# Shaping a nanobody against acyl carrier protein

A serine at the start of a helix is the signature residue of bacterial acyl carrier proteins, where it holds the phosphopantetheine arm. One such protein is the target here, and the binder is a nanobody (VHH) of 120 residues. Every structure and outcome described comes from computation, and none has been measured in the laboratory.

Target sequence: MVQERLERVFQEIFSDHALVVSDTTTADDVPGWDSLAHINLIYALETEFDVRIPDERLASFANVGELRACIEELSGAR

Starting nanobody: QVQLVESGGGMVQPGGSLRLSCAASGFTISDYDMSWVRRAPGKGPEWVSDINGKGGGTYYADSVKGRFTISRDNAKNTLYLQMNSLKPEDTALYYCVKFEFTRGGITLSWGQGTQVTVSS

The predicted pose of the binder on its target:
């Protein structure tokens, strides 16, 4: 499932095995989600799902739900 | 309207130097975290360096520490990346990125990128 794989990537990037994310999770909800973490997260997601997120799609994500939807569209996974 | 225009890229031999510039308009560069991010061929975005807004603290990826220096000129509203001791693995499209973090999420503004090619 995309959500489970996405959550594991978040847990690795933020070094928090107990971290839970949902579609409504924002950067304010995750301690340490700064510019470095965001770029590392994008790299890790592209690697995990074997996709290339276009730069224009990276311009704004309001929450984790938008990021998950983008990954699903690009990868065809659910 | 936010604009970021990178320049200063080019071809250089290993060991060479380049200075990248990012002219910003539509916002005050010192109010935001600004980063240099690069994409090598066939790879995802790699964070290179960051300069904090008003604090001015600078940070670097381990792969570039000691070789690259991020700076800004607030009077010219311009971000810089001085790149020394360049290696073939530094070959990439280099982007200037503005980060805006809000309660509703993250907004990134990207420039068009400037190409750096390091080869003999």
């Amino acid at each position: 499932m995309v959500q489970e794989r996405l959550e594991r990537v978040f847990q690795e990037i933020f070094s928090d095995h107990a971290l839970v994310v949902s579609d409504t999770t924002t950067a304010d909800d995750v301690p340490g989600w700064d510019s470095l973490a965001h770029i590392n997260l994008i790299y890790a997601l592209e690697t995990e799902f074997d996709v290339r997120i276009p730069d224009e799609r990276l311009a704004s994500f309001a929450n984790v739900g938008e990021l998950r939807a983008c990954i699903e569209e690009l990868s065809g996974a659910r | 309207q936010v604009q970021l225009v990178e320049s200063g890229g080019g071809m250089v031999q290993p060991g060479g130097s380049l200075r990248l510039s990012c002219a910003a308009s539509g916002f005050t560069i010192s109010d935001y975290d600004m980063s240099w991010v690069r994409r090598a061929p066939g790879k995802g975005p790699e964070w290179v360096s960051d300069i904090n807004g008003k604090g001015g603290g600078t940070y670097y990826a381990d792969s570039v520490k000691g070789r690259f220096t991020i700076s800004r000129d607030n009077a010219k509203n311009t971000l810089y990346l001085q790149m020394n001791s360049l290696k073939p693995e530094d070959t990439a499209l280099y982007y200037c990125v503005k980060f805006e973090f809000t309660r509703g999420g993250i907004t990134l503004s990207w420039g068009q990128g400037t190409q750096v090619t390091v080869s003999s």

Residues are numbered sequentially along each chain, not by an antibody convention. Each variant is made from the best design so far, the incumbent, and is compared with it.

## The CDR3 loop

What does F99Q/I106L, a pair of substitutions in the binder's CDR3, do to the starting design?

It is predicted to weaken binding, so the starting design remains the incumbent. The variant trades an aromatic ring for a polar amide and moves the branch point of an aliphatic side chain. Neither design can be placed reliably on the target, so contacts cannot explain the difference.

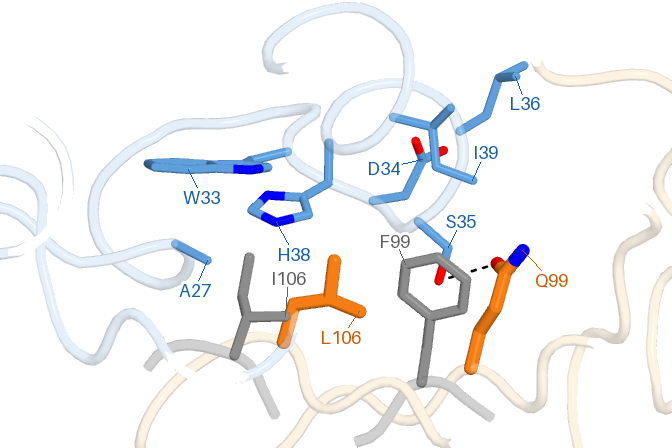
F99Q/I106L is shown with old side chains in gray, new ones in orange, and target residues including W33, S35, H38 and I39 in blue. Throughout, dashed lines are the polar contacts of just the one model drawn; a bond that most other predictions lack is treated as absent in the text.

What if the same loop receives only I106V?

Predicted affinity is higher, and this variant becomes the incumbent. A defined binding mode now emerges, in which V106 rests against target H38 and its backbone hydrogen bonds to that of target F61. Valine keeps the branching of isoleucine with one carbon fewer, which may let the loop settle close enough for the backbones to pair.

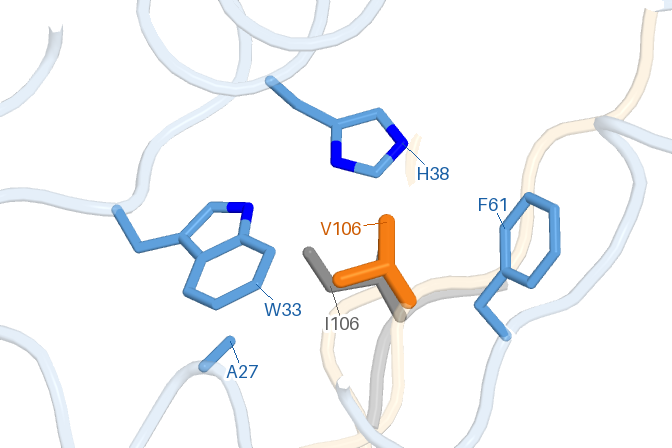
I106V is shown with target A27, W33, H38 and F61.

How does the design respond to R103G/L108R?

This pair is predicted to weaken binding greatly and is discarded. In the incumbent, R103 only grazes target D28, while L108 lies against target H38 and pairs its backbone with target A59. The variant has no dependable placement. A long, charged arginine may fit poorly at 108, or glycine may loosen the loop, but the effects cannot be separated.

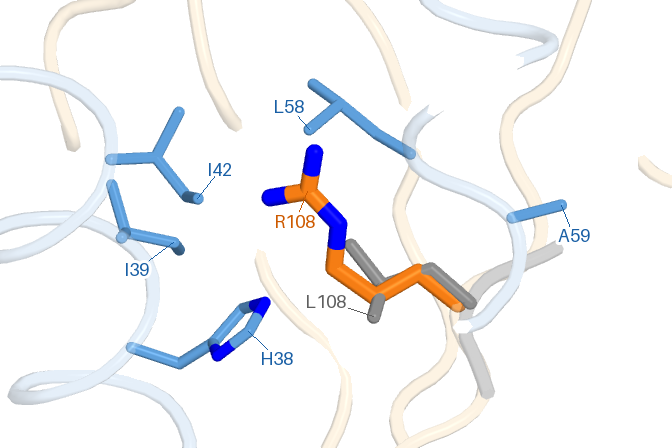
L108R is shown with target H38, I39, I42, L58 and A59.

What comes of F101Y/T107E, which adds a hydroxyl and a negative charge to CDR3?

Predicted affinity is much lower, and the incumbent stays. Binder F101 had nestled among target A27, W33, D34 and S35, while T107 brushed target A59 and S60. With both replaced, the binding mode becomes uncertain. The hydroxyl might crowd the ring's niche, and glutamate might be unwelcome on an acidic target; either could be responsible.

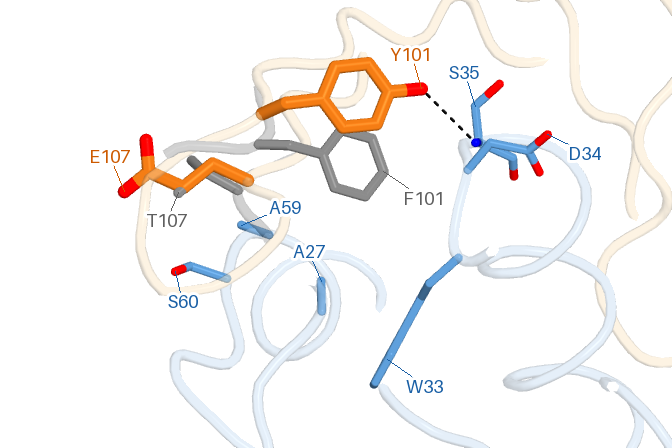
F101Y/T107E appears with target A27, W33, D34, S35, A59 and S60.

What does a larger ring do in F99W?

Predicted affinity is about the same, so phenylalanine is kept. F99 contacts target S35, H38 and I39, and tryptophan extends that reach to L58 and A59. The nanobody also shifts. Its D33 gains hydrogen bonds to target S35 but approaches the like charge of target D34, and its V37 leaves target I39. Binder R39 loses both a salt bridge to target E46 and an unfavorable closeness to target R52. The gains and losses plausibly cancel.

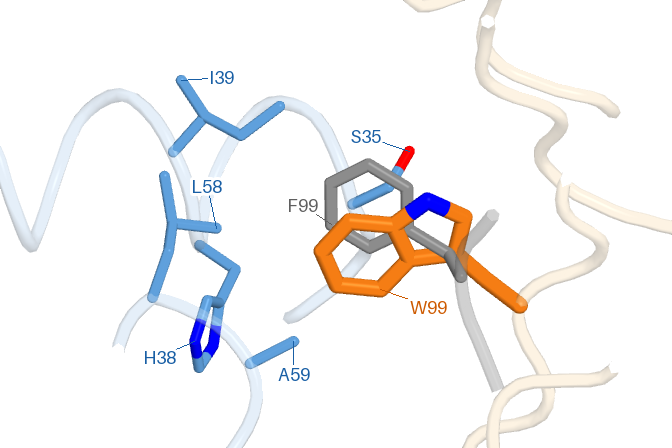
F99W is shown with target S35, H38, I39, L58 and A59.

How does V106I/T107E, which brings back the original isoleucine beside a glutamate, compare?

It is predicted to weaken binding and is set aside. The variant cannot be positioned with confidence, so the contacts of V106 with target H38 and F61 have no clear counterpart. Both substitutions have already appeared in designs lacking a settled placement, and neither can be singled out.

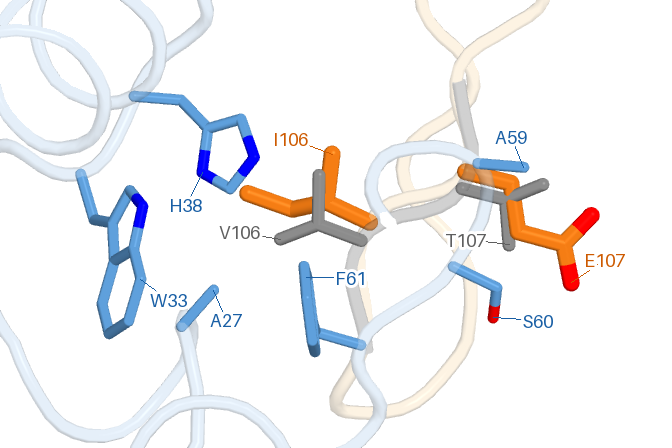
V106I/T107E is shown with target residues including H38, A59, S60 and F61.

## Around target S35

What happens when an acidic side chain in CDR1 is lengthened by D33E?

The substitution is predicted to strengthen binding greatly, and it is carried forward. Binder D33 had no lasting contact with the target, whereas E33 hydrogen bonds to target S35. Binder W47, in the framework, gains a hydrogen bond to the same serine. The extra methylene probably brings the carboxylate within reach of this residue at the start of the target helix.

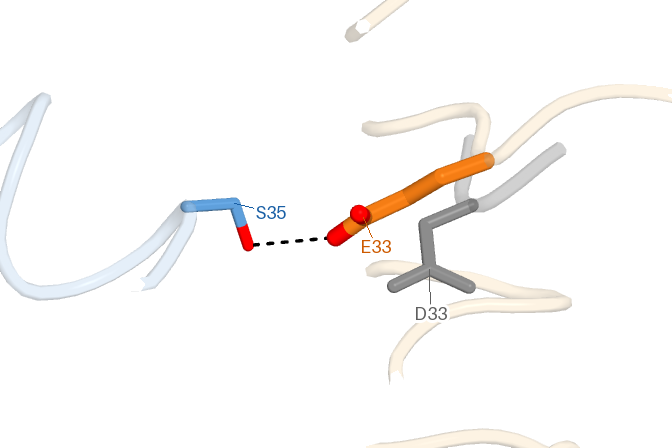
Binder substitution D33E is shown with target S35.

And if that position takes a neutral amide, as in E33N?

Predicted affinity is much lower, so glutamate stays. N33 makes no consistent target contact. Binder W47 also loses its bond to target S35, and F101 loses contact with target A27. A new salt bridge from binder R39 to target D55 does not compensate. Aspartate and asparagine are both shorter than glutamate and both fare much worse, which suggests that reach matters and charge alone is not enough.

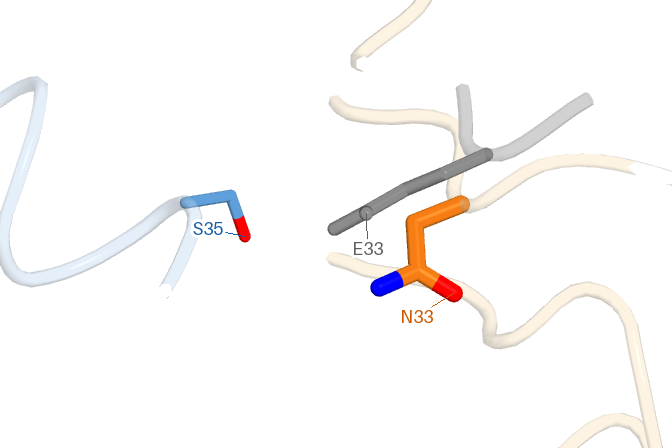
Binder substitution E33N is shown with target S35.

What is the effect of making an aromatic CDR3 residue aliphatic with F101I?

It is predicted to weaken binding, and F101 is retained. The phenyl ring spans target A27, W33, D34 and S35, but isoleucine reaches only A27. Nearby, binder F99 exchanges its contact with target I39 for one with D34, while binder R39 and Y95 gain polar contacts with target D55. A broad, flat ring appears to cover the stretch leading into the serine better than a compact, branched side chain.

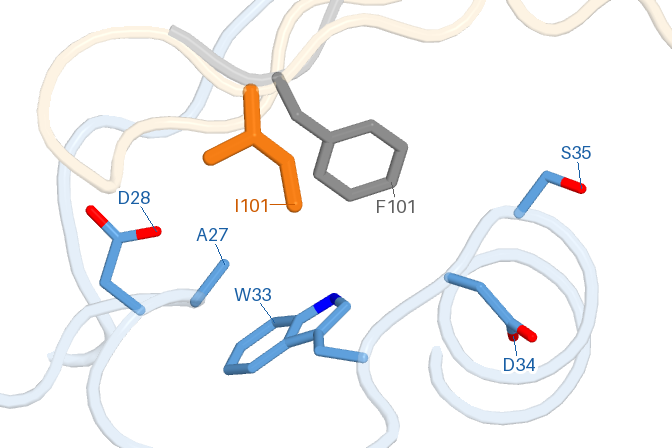
F101I appears with target A27, D28, W33, D34 and S35.

How does E33N/G104W, with a substitution in each of CDR1 and CDR3, fare?

Its predicted affinity is much lower, and neither substitution is kept. As with E33N alone, binder residues 33 and 47 lose their bonds to target S35, and F101 parts from target A27. In addition, the backbone of G104 had hydrogen bonded to target A27 and D28, whereas W104 merely skims target A62. E33N is very costly by itself, so the share due to tryptophan is unclear.

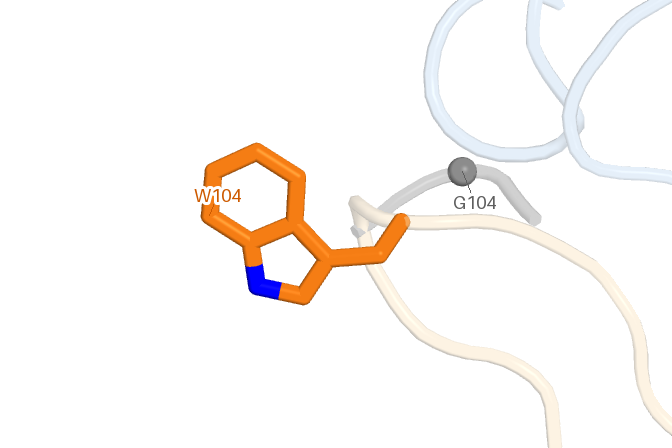
G104W is shown with the old binder laid onto the new pose, and no target residue is near enough to be drawn.

## CDR3 beside target residues 58 to 62

What follows from V106Y/T107S, which enlarges one side chain and trims its neighbor?

The pair is predicted to weaken binding sharply, leaving the incumbent in place. V106 had held target H38 with its side chain and target F61 with its backbone, but the variant has no trustworthy placement. Tyrosine may be too bulky for that arrangement. T107 had only light contacts, although a contribution from its replacement cannot be excluded.

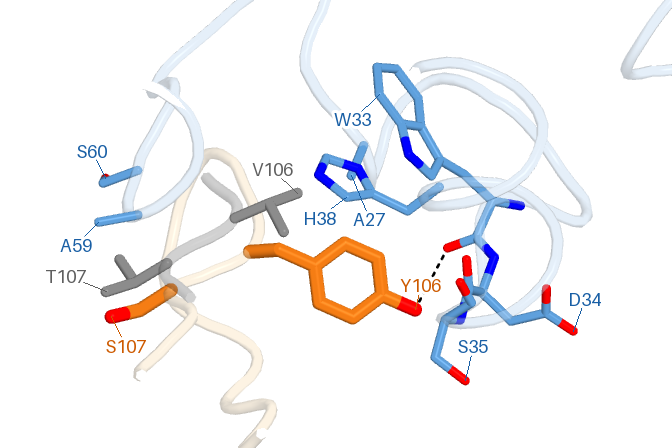
V106Y/T107S is shown with target residues including W33, S35, H38, A59 and S60.

What about G105S/T107Y, on either side of the valine?

Predicted affinity is higher, and both substitutions pass into the new incumbent. S105, like the glycine before it, makes only glancing contact with target F61 and A62. Y107 lies against target S60, where threonine had just brushed A59 and S60. The added contact from the ring is a plausible cause, but serine could also help by restricting the loop's flexibility.

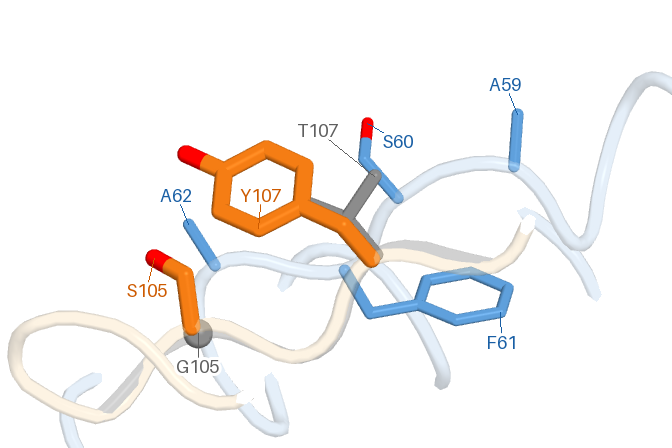
G105S/T107Y appears with target A59, S60, F61 and A62.

How does a smaller, polar side chain behave in L108T?

It is predicted to strengthen binding, and the variant takes over as incumbent. Threonine gives up leucine's contact with target H38, keeps the backbone pairing with target A59, and adds a hydrogen bond to the backbone of target L58. Beside an accessible stretch of target backbone, a well-placed hydroxyl seems to be worth more than hydrophobic bulk.

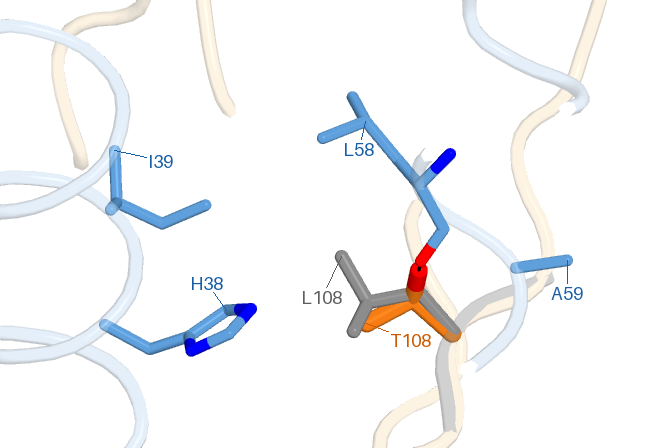
L108T is shown with target H38, I39, L58 and A59.

What results when V106W/Y107L moves the aromatic side chain one position earlier?

Predicted affinity is lower, and the pair is dropped. W106 contacts target D34, S35 and H38 and hydrogen bonds to the backbone of target W33, but the pairing with target F61 disappears. L107 still meets target S60.

Elsewhere, binder W47 and D50 lose their hydrogen bonds to target S35, and F99 leaves target H38. Binder E46 gains contact with target Y43, while F101 and G104 form new contacts with target D28. The large indole may disturb the arrangement around the serine at a cost these gains do not repay, though its effect is not isolated.

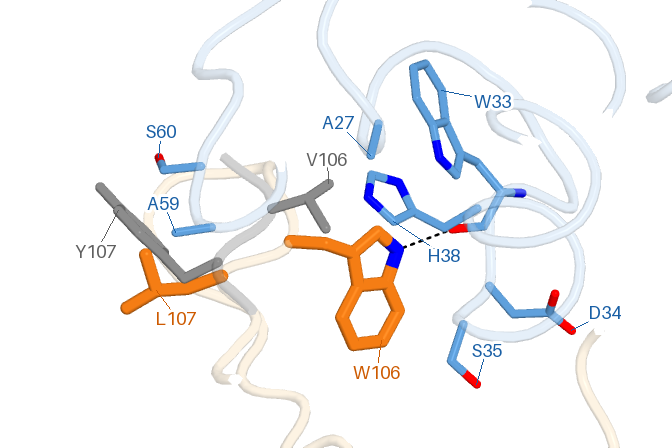
V106W/Y107L is shown with target residues including W33, D34, S35, H38 and S60.

What does exchanging a ring for a small amide do in Y107N?

Predicted binding is essentially unchanged, and the incumbent keeps tyrosine. Asparagine replaces the ring's contact with target S60 by a hydrogen bond to that residue, and binder S105 gains a hydrogen bond to the backbone of target F61. Position 107 thus appears able to engage the target loop through either surface contact or polar bonding.

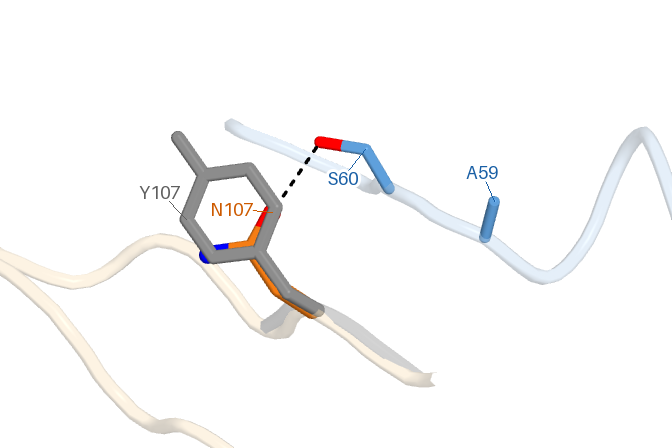
Y107N appears with target A59 and S60.

How does T108V, which puts a methyl where the hydroxyl was, compare?

It is predicted to weaken binding, so threonine remains. Valine preserves the backbone pairing with target A59 but cannot make the side-chain hydrogen bond to target L58. The side chains are nearly the same shape, which points to the hydroxyl as the reason threonine outperforms both valine and leucine.

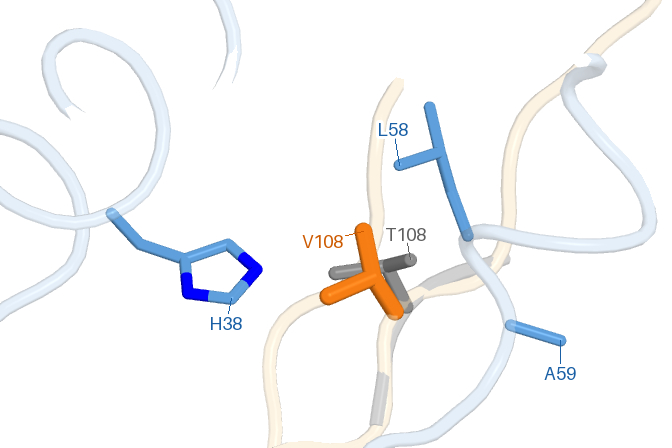
T108V is shown with target H38, L58 and A59.

## The CDR3 turn

What happens when G104V gives the glycine in the turn a side chain?

Predicted affinity is much lower, and glycine is kept. The hydrogen bonds from the G104 backbone to target A27 and D28 vanish, leaving valine in faint contact with target T26 and A62. Binder D50 also loses its bond to target S35. Tryptophan at 104 lacked the same backbone bonds, so glycine probably permits a close approach or a backbone conformation that these larger residues cannot match.

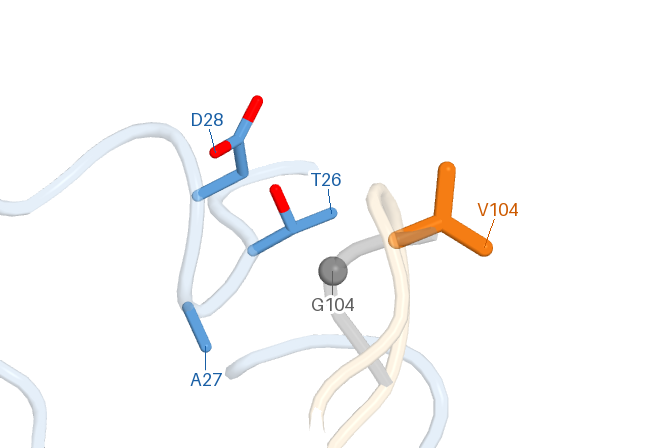
G104V is shown with target T26, A27 and D28.

## The whole interface

The best design carries D33E/G105S/I106V/T107Y/L108T. Its predicted affinity is much higher than that of the starting nanobody, and its interface is modelled with confidence.

Final sequence: QVQLVESGGGMVQPGGSLRLSCAASGFTISDYEMSWVRRAPGKGPEWVSDINGKGGGTYYADSVKGRFTISRDNAKNTLYLQMNSLKPEDTALYYCVKFEFTRGSVYTSWGQGTQVTVSS

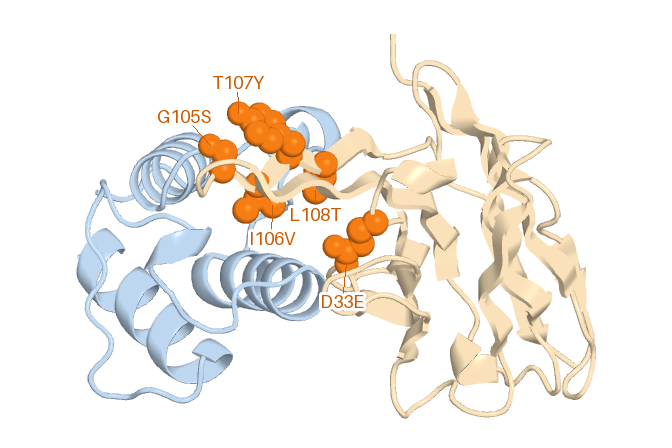
The final complex is shown with the target in pale blue, the binder in pale orange, and side chains that differ from the start as orange spheres.

The predictions favor a binder that surrounds target S35 with hydrogen-bonding partners: a glutamate at binder position 33, supported by W47 and D50. Aromatic rings cover the adjacent surface, with phenylalanine preferred at 101 and either phenylalanine or tryptophan accepted at 99. Binder framework residues V37, P45, W47 and W110 form a hydrophobic face around target I39, and binder R39 makes a salt bridge with target E46, although no variant tests these positions directly.

Along CDR3, the predictions favor side chains that let the binder's backbone pair with the target's. That means glycine at 104, a compact valine at 106, and threonine at 108, whose hydroxyl also reaches the target backbone. Position 107 is more permissive, with tyrosine and asparagine doing about equally well alongside S105.

The substitutions to avoid are a shorter side chain at 33, loss of the ring at 101, bulk at 104 and loss of the hydroxyl at 108. Very large residues at 106, glutamate at 107 and arginine at 108 also look unfavorable, though that evidence comes only from paired substitutions.